Biochemist: The target is dihydroorotate dehydrogenase from Alphaproteobacteria: MKLVFKICLYSEWQEAVNKGVYTGSALDLRDGFIHLSSSDQVIETAQLHFMNISDLLLVAVDPAGLDIRYEESRNGQMFPHLFSDLPVSAAVNVQPISMDADGVPIITADMLAAASA

The starting design is a 94-residue minibinder: SEEEREKRKFKKLLEYMKKQIDEIQKRYEKYFKRLAEEGGSEESKREARRFFRLMRYLREAYEKLKEKQDAGEPLSSAEEKILYEALEVLEYYQ

Here is the predicted structure of the unmutated complex.
């Protein structure tokens, strides 16, 4: 089973924990689905959109039973889009994302594999 | 000072955010209410739900950022991201 990933703000995830579901960012709500990434997409997503951002989380999601549709997006790649709210119970691992000295998010292979263990 | 310039910029951006939220709600509210109540398709109902969920999110985000402004506190980088994503979304509806 292949996990999918969401990069989100700590404050957004904490609200989701309190409510039982994560409803998405402003961009997710505009688009009508939650933007997720596969393991081979998430590092580029972090570098493109999350440079120099404090308090980021990497949320690993078990896709089983979720309405996830792969749709063409950035550079013709197929990205997982979740057409529902994300139940907090579907998150199998949640890790903080640190920045390096240049403000680049640090996402390691071990972080991506953590929930599989 | 530079701190005063950032506070003034932030104040202007929040005023713009509030104005855009109010204008977009006024422009589209009746249409999406009708679509939610009288629309015959699942697509129509989903579109209406998307609009109202987004407007609720934006107003809540505005209130949290406004509270920071009223306290005289600077925005964190996470709060700046919330602000700029909200502005990007609002321009989609222009």
């Amino acid at each position: 089973m292949k996990l999918v990933f969401k990069i989100c703000l700590y404050s957004e995830w904490q609200e989701a924990v309190n409510k039982g579901v994560y409803t998405g960012s402003a961009l997710d709500l505009r688009d009508g689905f939650i933007h997720l990434s596969s393991s081979d997409q998430v590092i580029e997503t972090a570098q493109l959109h999350f440079m120099n951002i404090s308090d980021l989380l990497l949320v690993a999601v078990d896709p089983a039973g979720l309405d996830i549709r792969y749709e063409e997006s950035r550079n013709g790649q197929m990205f997982p889009h979740l057409f529902s709210d994300l139940p907090v119970s579907a998150a199998v691992n949640v890790q903080p994302i640190s920045m390096d000295a240049d403000g680049v998010p640090i996402i390691t292979a071990d972080m991506l594999a953590a929930a599989s263990a | 000072s530079e701190e005063e310039r950032e506070k003034r910029k932030f104040k202007k951006l929040l005023e713009y955010m509030k104005k855009q939220i109010d204008e977009i709600q006024k422009r589209y509210e009746k249409y999406f209410k009708r679509l939610a109540e009288e629309g015959g398709s699942e697509e129509s109902k989903r579109e209406a739900r998307r609009f109202f969920r987004l407007m609720r999110y934006l107003r809540e985000a505005y209130e949290k950022l406004k509270e920071k402004q009223d306290a005289g506190e600077p925005l964190s980088s996470a709060e700046e991201k919330i602000l700029y994503e909200a502005l990007e979304v609002l321009e989609y509806y222009q």

How does it sit?

Structural biologist: Its second helix lies against target Ala26, Leu29 and Arg30, while its third reaches target Leu9, Leu27, Phe50 and Asn52 through Ser54. Every structure and outcome here is computed, not measured.

Biochemist: Binder Glu88 touches target Leu27 and forms a salt bridge with Arg30. Would aspartate in its place compromise the hold?

Structural biologist: Yes, the predicted hold weakens. Asp88 only grazes target Arg30, probably lacking the reach to bridge.

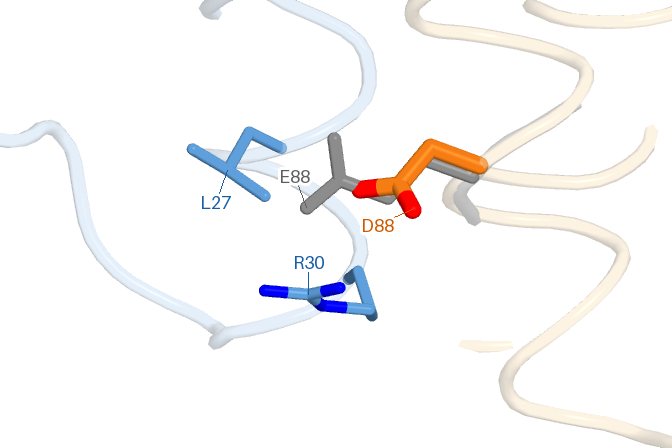
Aspartate in place of Glu88 near target Leu27 and Arg30, with the old side chain gray, the new orange and target residues blue. Throughout, dashed lines are the polar contacts of just the one model drawn; a bond that most other predictions lack is treated as absent in the text.

Biochemist: Binder Arg50 hydrogen-bonds to the target's Asp31 backbone; binder Lys81 bonds to its His49 backbone and touches Phe50 and Ile53. What happens with tyrosine in place of Arg50 and isoleucine in place of Lys81?

Structural biologist: Predicted binding decreases. Both bonds and the Phe50 contact disappear, apparently outweighing new contacts from binder Arg46.

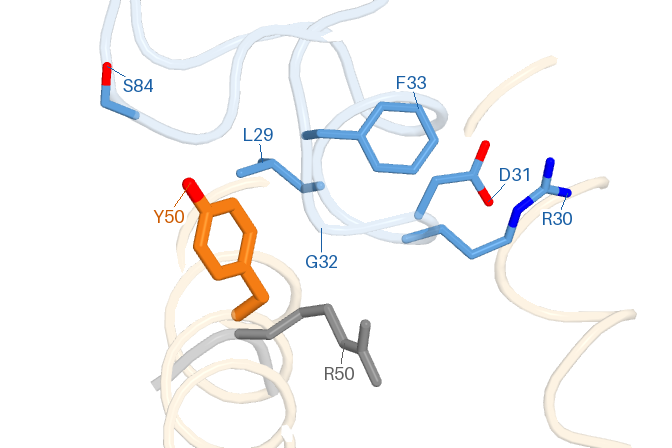
Tyrosine in place of Arg50, near target Leu29, Asp31 and Gly32.

Biochemist: Binder Ser77 hydrogen-bonds to target Asn52 and Ser54. Does tyrosine in its place, with asparagine in place of Arg50, push affinity up or down?

Structural biologist: Far down, in the prediction. Tyr77 rests on target Asn52 and Asn50 on target Leu29, but both positions lose their hydrogen bonds, a likely cause.

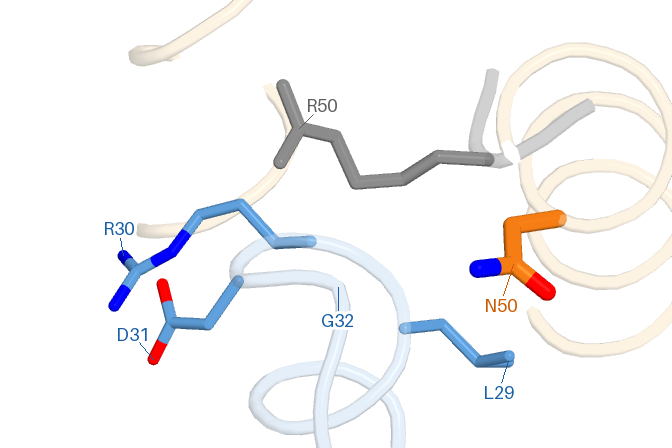
Asparagine in place of Arg50, near target Leu29 through Gly32.

Biochemist: Binder Glu85 lies against target Leu27. Does proline in its place improve affinity?

Structural biologist: No, predicted affinity drops sharply, and the candidate cannot be placed reliably. Proline probably disrupts the third helix.

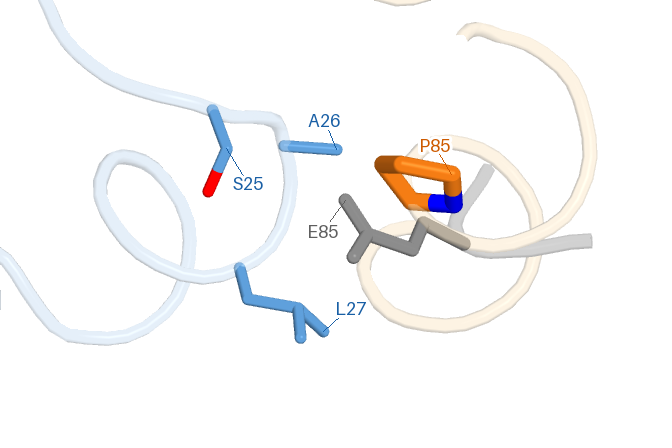
Proline in place of Glu85, overlaid on the earlier pose near target Ser25 through Leu27.

Biochemist: Might histidine in place of Arg50, with arginine in place of Lys81, bind more poorly?

Structural biologist: Yes, poorer binding is expected. Arg81 preserves lysine's contacts, whereas His50 touches only target Gly32, making that replacement the likelier culprit.

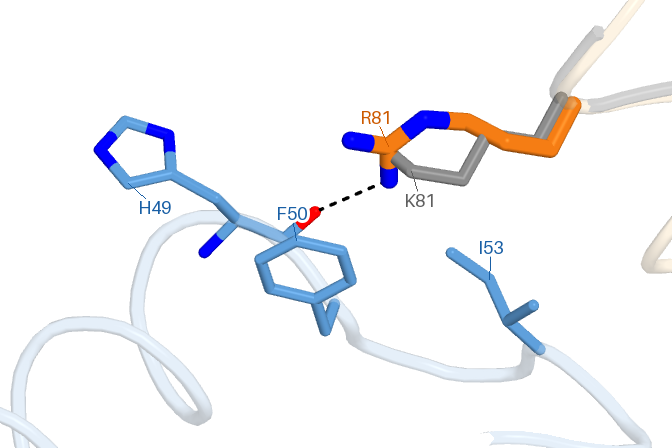
Arginine in place of Lys81, near target His49, Phe50 and Ile53.

Biochemist: Binder Arg8, in the first helix, has no stable target contact. Would glutamate in its place compromise the hold?

Structural biologist: Unlikely; the predicted hold tightens, making this the current lead. Glu8 has no stable partner either, so contacts don't explain the gain.

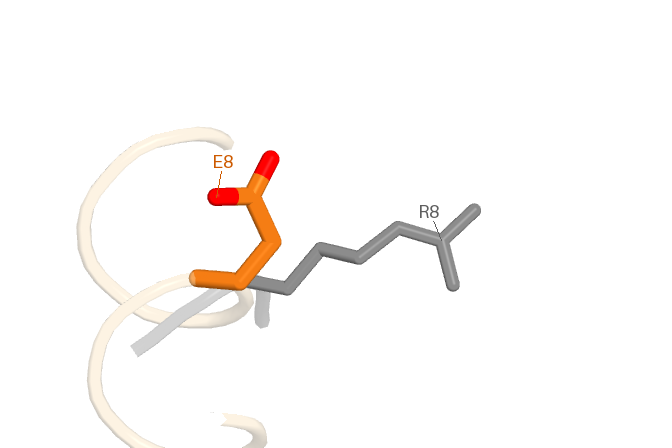
Glutamate in place of Arg8, with no target residue nearby.

Biochemist: What happens with histidine in place of both Tyr28, which lacks a steady target contact, and Lys81, which bonds to target His49?

Structural biologist: Predicted binding increases, and both replacements join the current lead. His28 remains unengaged; His81 loses the bond but adds target Leu9 to Phe50 and Ile53. Covering that hydrophobic patch may help, though neither replacement is assessed alone.

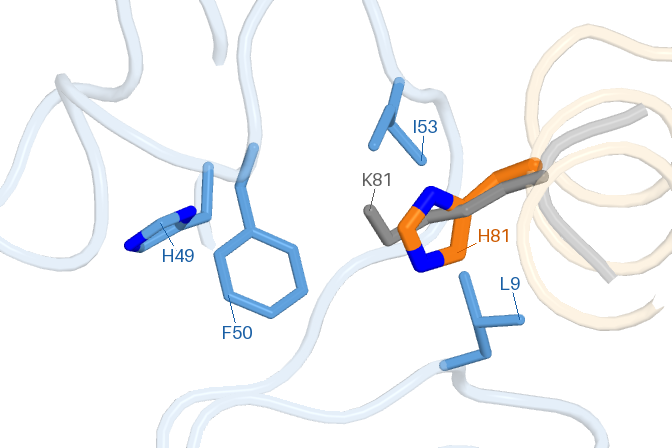
Histidine in place of Lys81, near target Leu9, Phe50 and Ile53.

Biochemist: Binder Ser76, in a loop, brushes target Ser54, and binder Tyr92 rests on target Arg30. Do threonine in place of Ser76 and tryptophan in place of Tyr92 move affinity up or down?

Structural biologist: Neither, the prediction suggests. Both keep similar contacts, and the current lead stays.

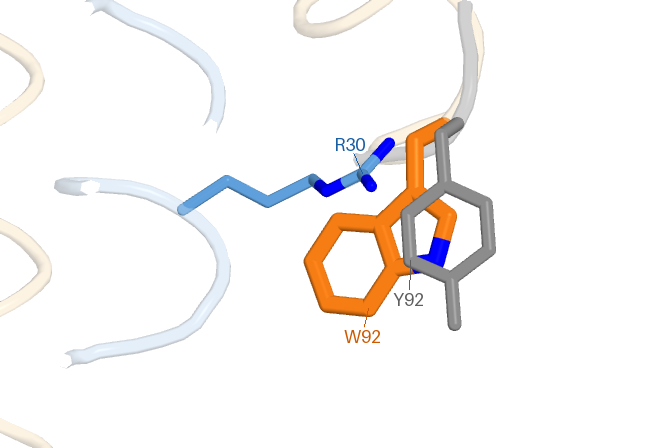
Tryptophan in place of Tyr92, beside target Arg30.

Biochemist: Binder Val89 touches target Ala26, Leu27 and Arg30. Does alanine in its place, with methionine in place of His81 on the hydrophobic patch, improve affinity?

Structural biologist: Yes, predicted affinity improves, and this becomes the current lead. Met81 covers the same patch, Ala89 releases target Leu27, and binder Ala78 gains target Leu9. Flexible, nonpolar methionine may fit better, or alanine may let the helix settle.

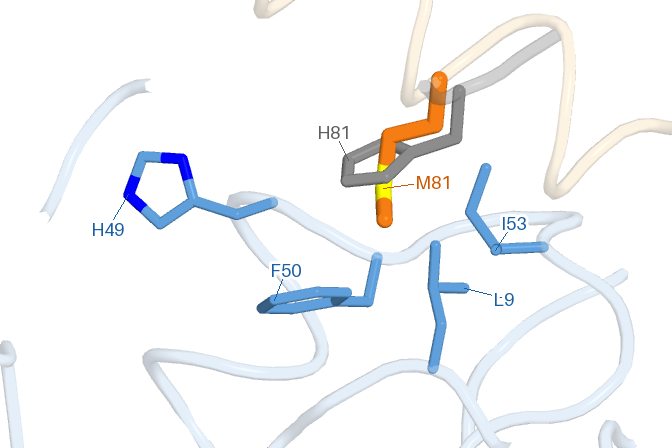
Methionine in place of His81, near target Leu9, Phe50 and Ile53.

Biochemist: Binder Glu85 and Glu88 touch target Leu27, the latter also bridging to Arg30. Might a candidate with arginine in place of Glu85 and aspartate in place of Glu88 bind more poorly?

Structural biologist: Yes, much poorer binding is expected. Arg85 adds target Phe50, but the bridge disappears, as does binder Tyr57's hydrogen bond to target Glu12. Aspartate again seems too short.

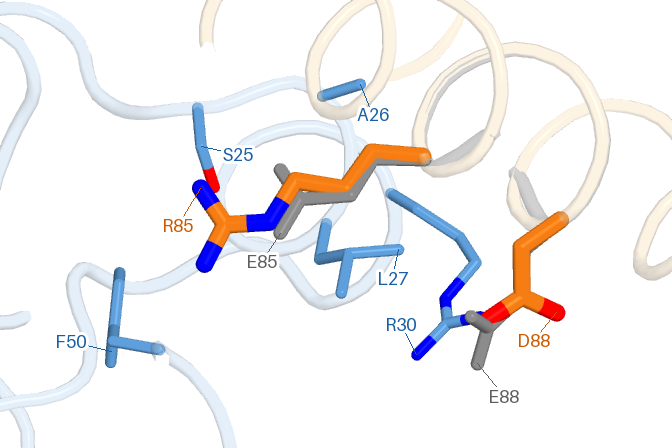
Arginine in place of Glu85 and aspartate in place of Glu88, near target Leu27, Arg30 and Phe50.

Biochemist: Binder Leu54 nestles against target Ala26, Leu29 and Arg30, while binder Leu58 grazes Ala26. What happens with serine in place of Leu54 and phenylalanine in place of Leu58?

Structural biologist: Predicted binding falls steeply. Both new side chains scarcely reach the target, suggesting that nothing compensates for Leu54's nonpolar packing.

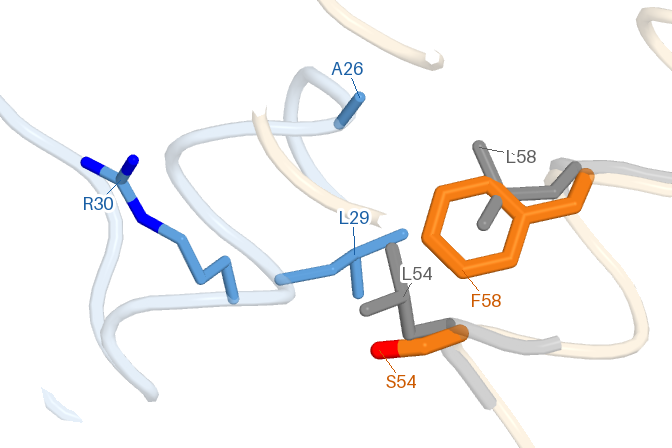
Serine in place of Leu54 and phenylalanine in place of Leu58, near target Ala26, Leu29 and Arg30.

Biochemist: Binder Lys64 forms a salt bridge with target Glu15. Does valine in its place, with isoleucine in place of Tyr92, push affinity up or down?

Structural biologist: Far down, as modelled. Ile92 still meets target Arg30, but Val64 loses contact, so the missing bridge is the likelier cause.

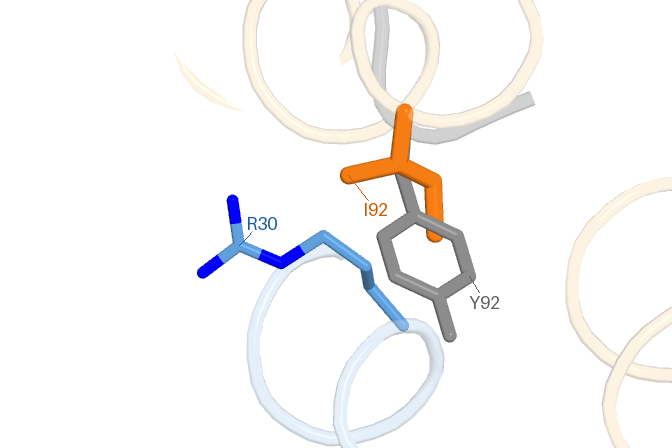
Isoleucine in place of Tyr92, beside target Arg30.

Biochemist: Binder Ala86 just brushes target Ala26. Does phenylalanine in its place improve affinity?

Structural biologist: No, predicted affinity drops greatly. Phe86 presses against Ala26, but binder Tyr57 and Ser77 lose hydrogen bonds to target Glu12 and the Ser54 backbone. The ring may wedge the surfaces apart.

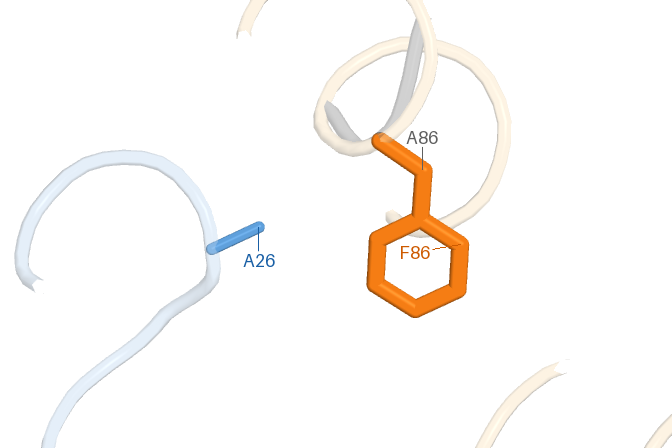
Phenylalanine in place of Ala86, beside target Ala26.

Biochemist: Might leucine in place of Ser76, near target Ser54, and glutamate in place of Tyr92, on target Arg30, weaken binding?

Structural biologist: No, predicted binding is similar, and the current lead stays. Leu76 has no steady partner, and Glu92 touches Arg30 without a salt bridge. Both positions seem tolerant.

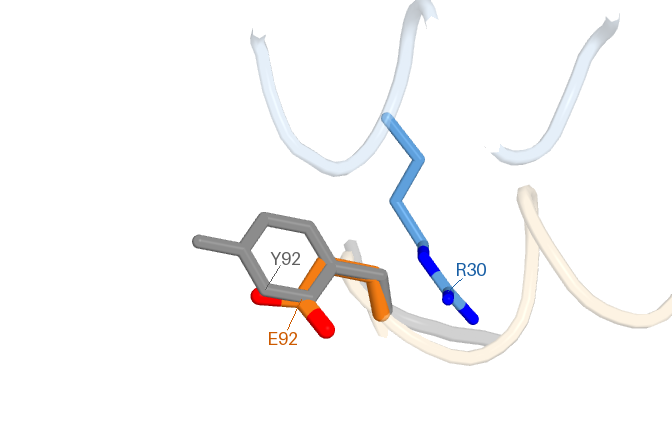
Glutamate in place of Tyr92, beside target Arg30.

Biochemist: Binder Arg53 touches target Leu29 and bridges to target Asp85; binder Ala78 touches target Leu9 and bonds through its backbone to Ser54. Would tyrosine in place of Arg53 and lysine in place of Ala78 compromise the hold?

Structural biologist: Yes, severely, in the prediction. Lys78 gains a bridge to target Asp55, but Tyr53 disengages, binder Lys64 loses its bridge and binder Ser77 its bonds to Ser54. Those losses probably dominate.

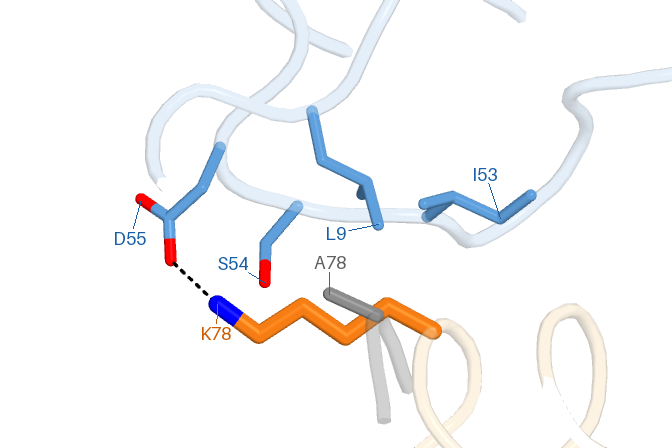
Lysine in place of Ala78, near target Leu9, Ile53 and Asp55.

Biochemist: What happens with leucine in place of Ser77, which bonds to target Asn52 and Ser54, and aspartate in place of Glu85, on target Leu27?

Structural biologist: Predicted binding decreases. Binder Asp85 keeps its contact, but Leu77 merely leans on Asn52. Losing serine's hydroxyl plausibly matters.

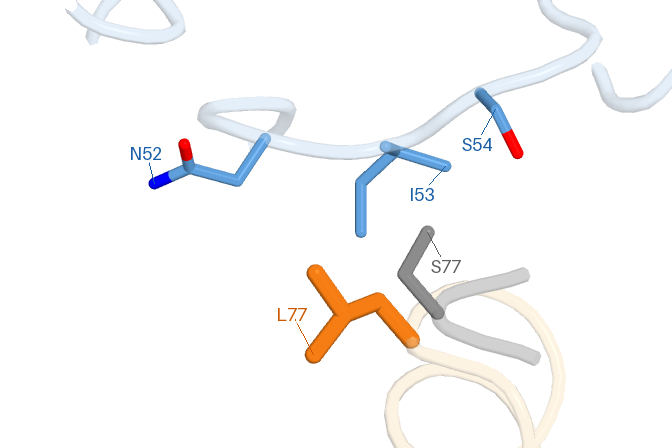
Leucine in place of Ser77, near target Asn52 through Ser54.

Biochemist: Do glutamate in place of Leu54, against target Leu29, and leucine in place of Ala78, against target Leu9, send affinity up or down?

Structural biologist: Far down, by prediction, with no trustworthy pose to interpret. Burying a charge or crowding a tight spot could be responsible.

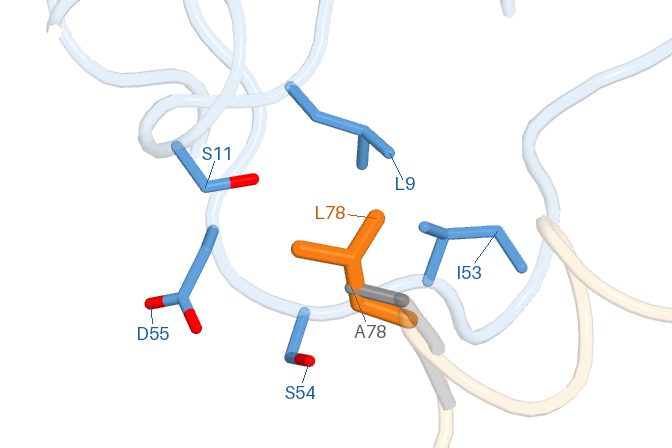
Leucine in place of Ala78, overlaid on the earlier pose near target Leu9, Ile53 and Ser54.

Biochemist: Which candidate is best overall?

Structural biologist: The one carrying Glu8, His28, Met81 and Ala89, with a confidently modelled interface and far better predicted binding than the start: SEEEREKEKFKKLLEYMKKQIDEIQKRHEKYFKRLAEEGGSEESKREARRFFRLMRYLREAYEKLKEKQDAGEPLSSAEEMILYEALEALEYYQ

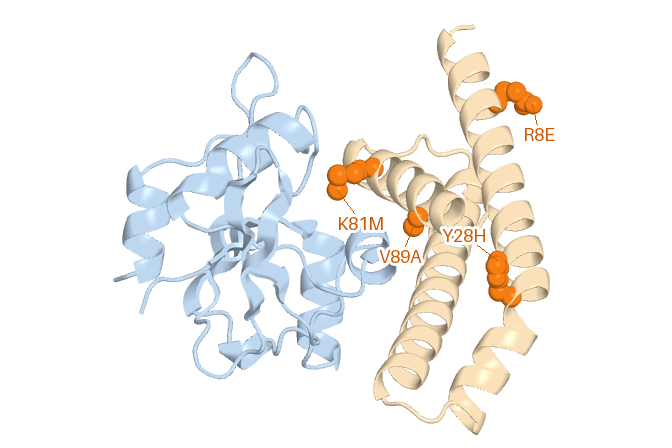
The final complex, with the target pale blue, the binder pale orange and changed side chains as orange spheres.

Biochemist: What does this target want from a binder?

Structural biologist: The predictions favor nonpolar packing: binder Leu54 and Tyr57 on target Ala26 and Leu29, and binder Met81 on target Leu9, Phe50 and Ile53. Around these, they favor hydrogen bonds from binder Arg50, Tyr57 and Ser77, and long charged side chains, with binder Arg53, Lys64 and Glu88 pairing with target Asp85, Glu15 and Arg30 respectively.

Binder positions 78, 86 and 89 appear suited to alanine, while 76 and 92 seem more permissive, though much of this rests on paired replacements. The predictions argue against proline at 85, a shorter acid at 88, polar residues at 54, and bulk at 77, 78 or 86.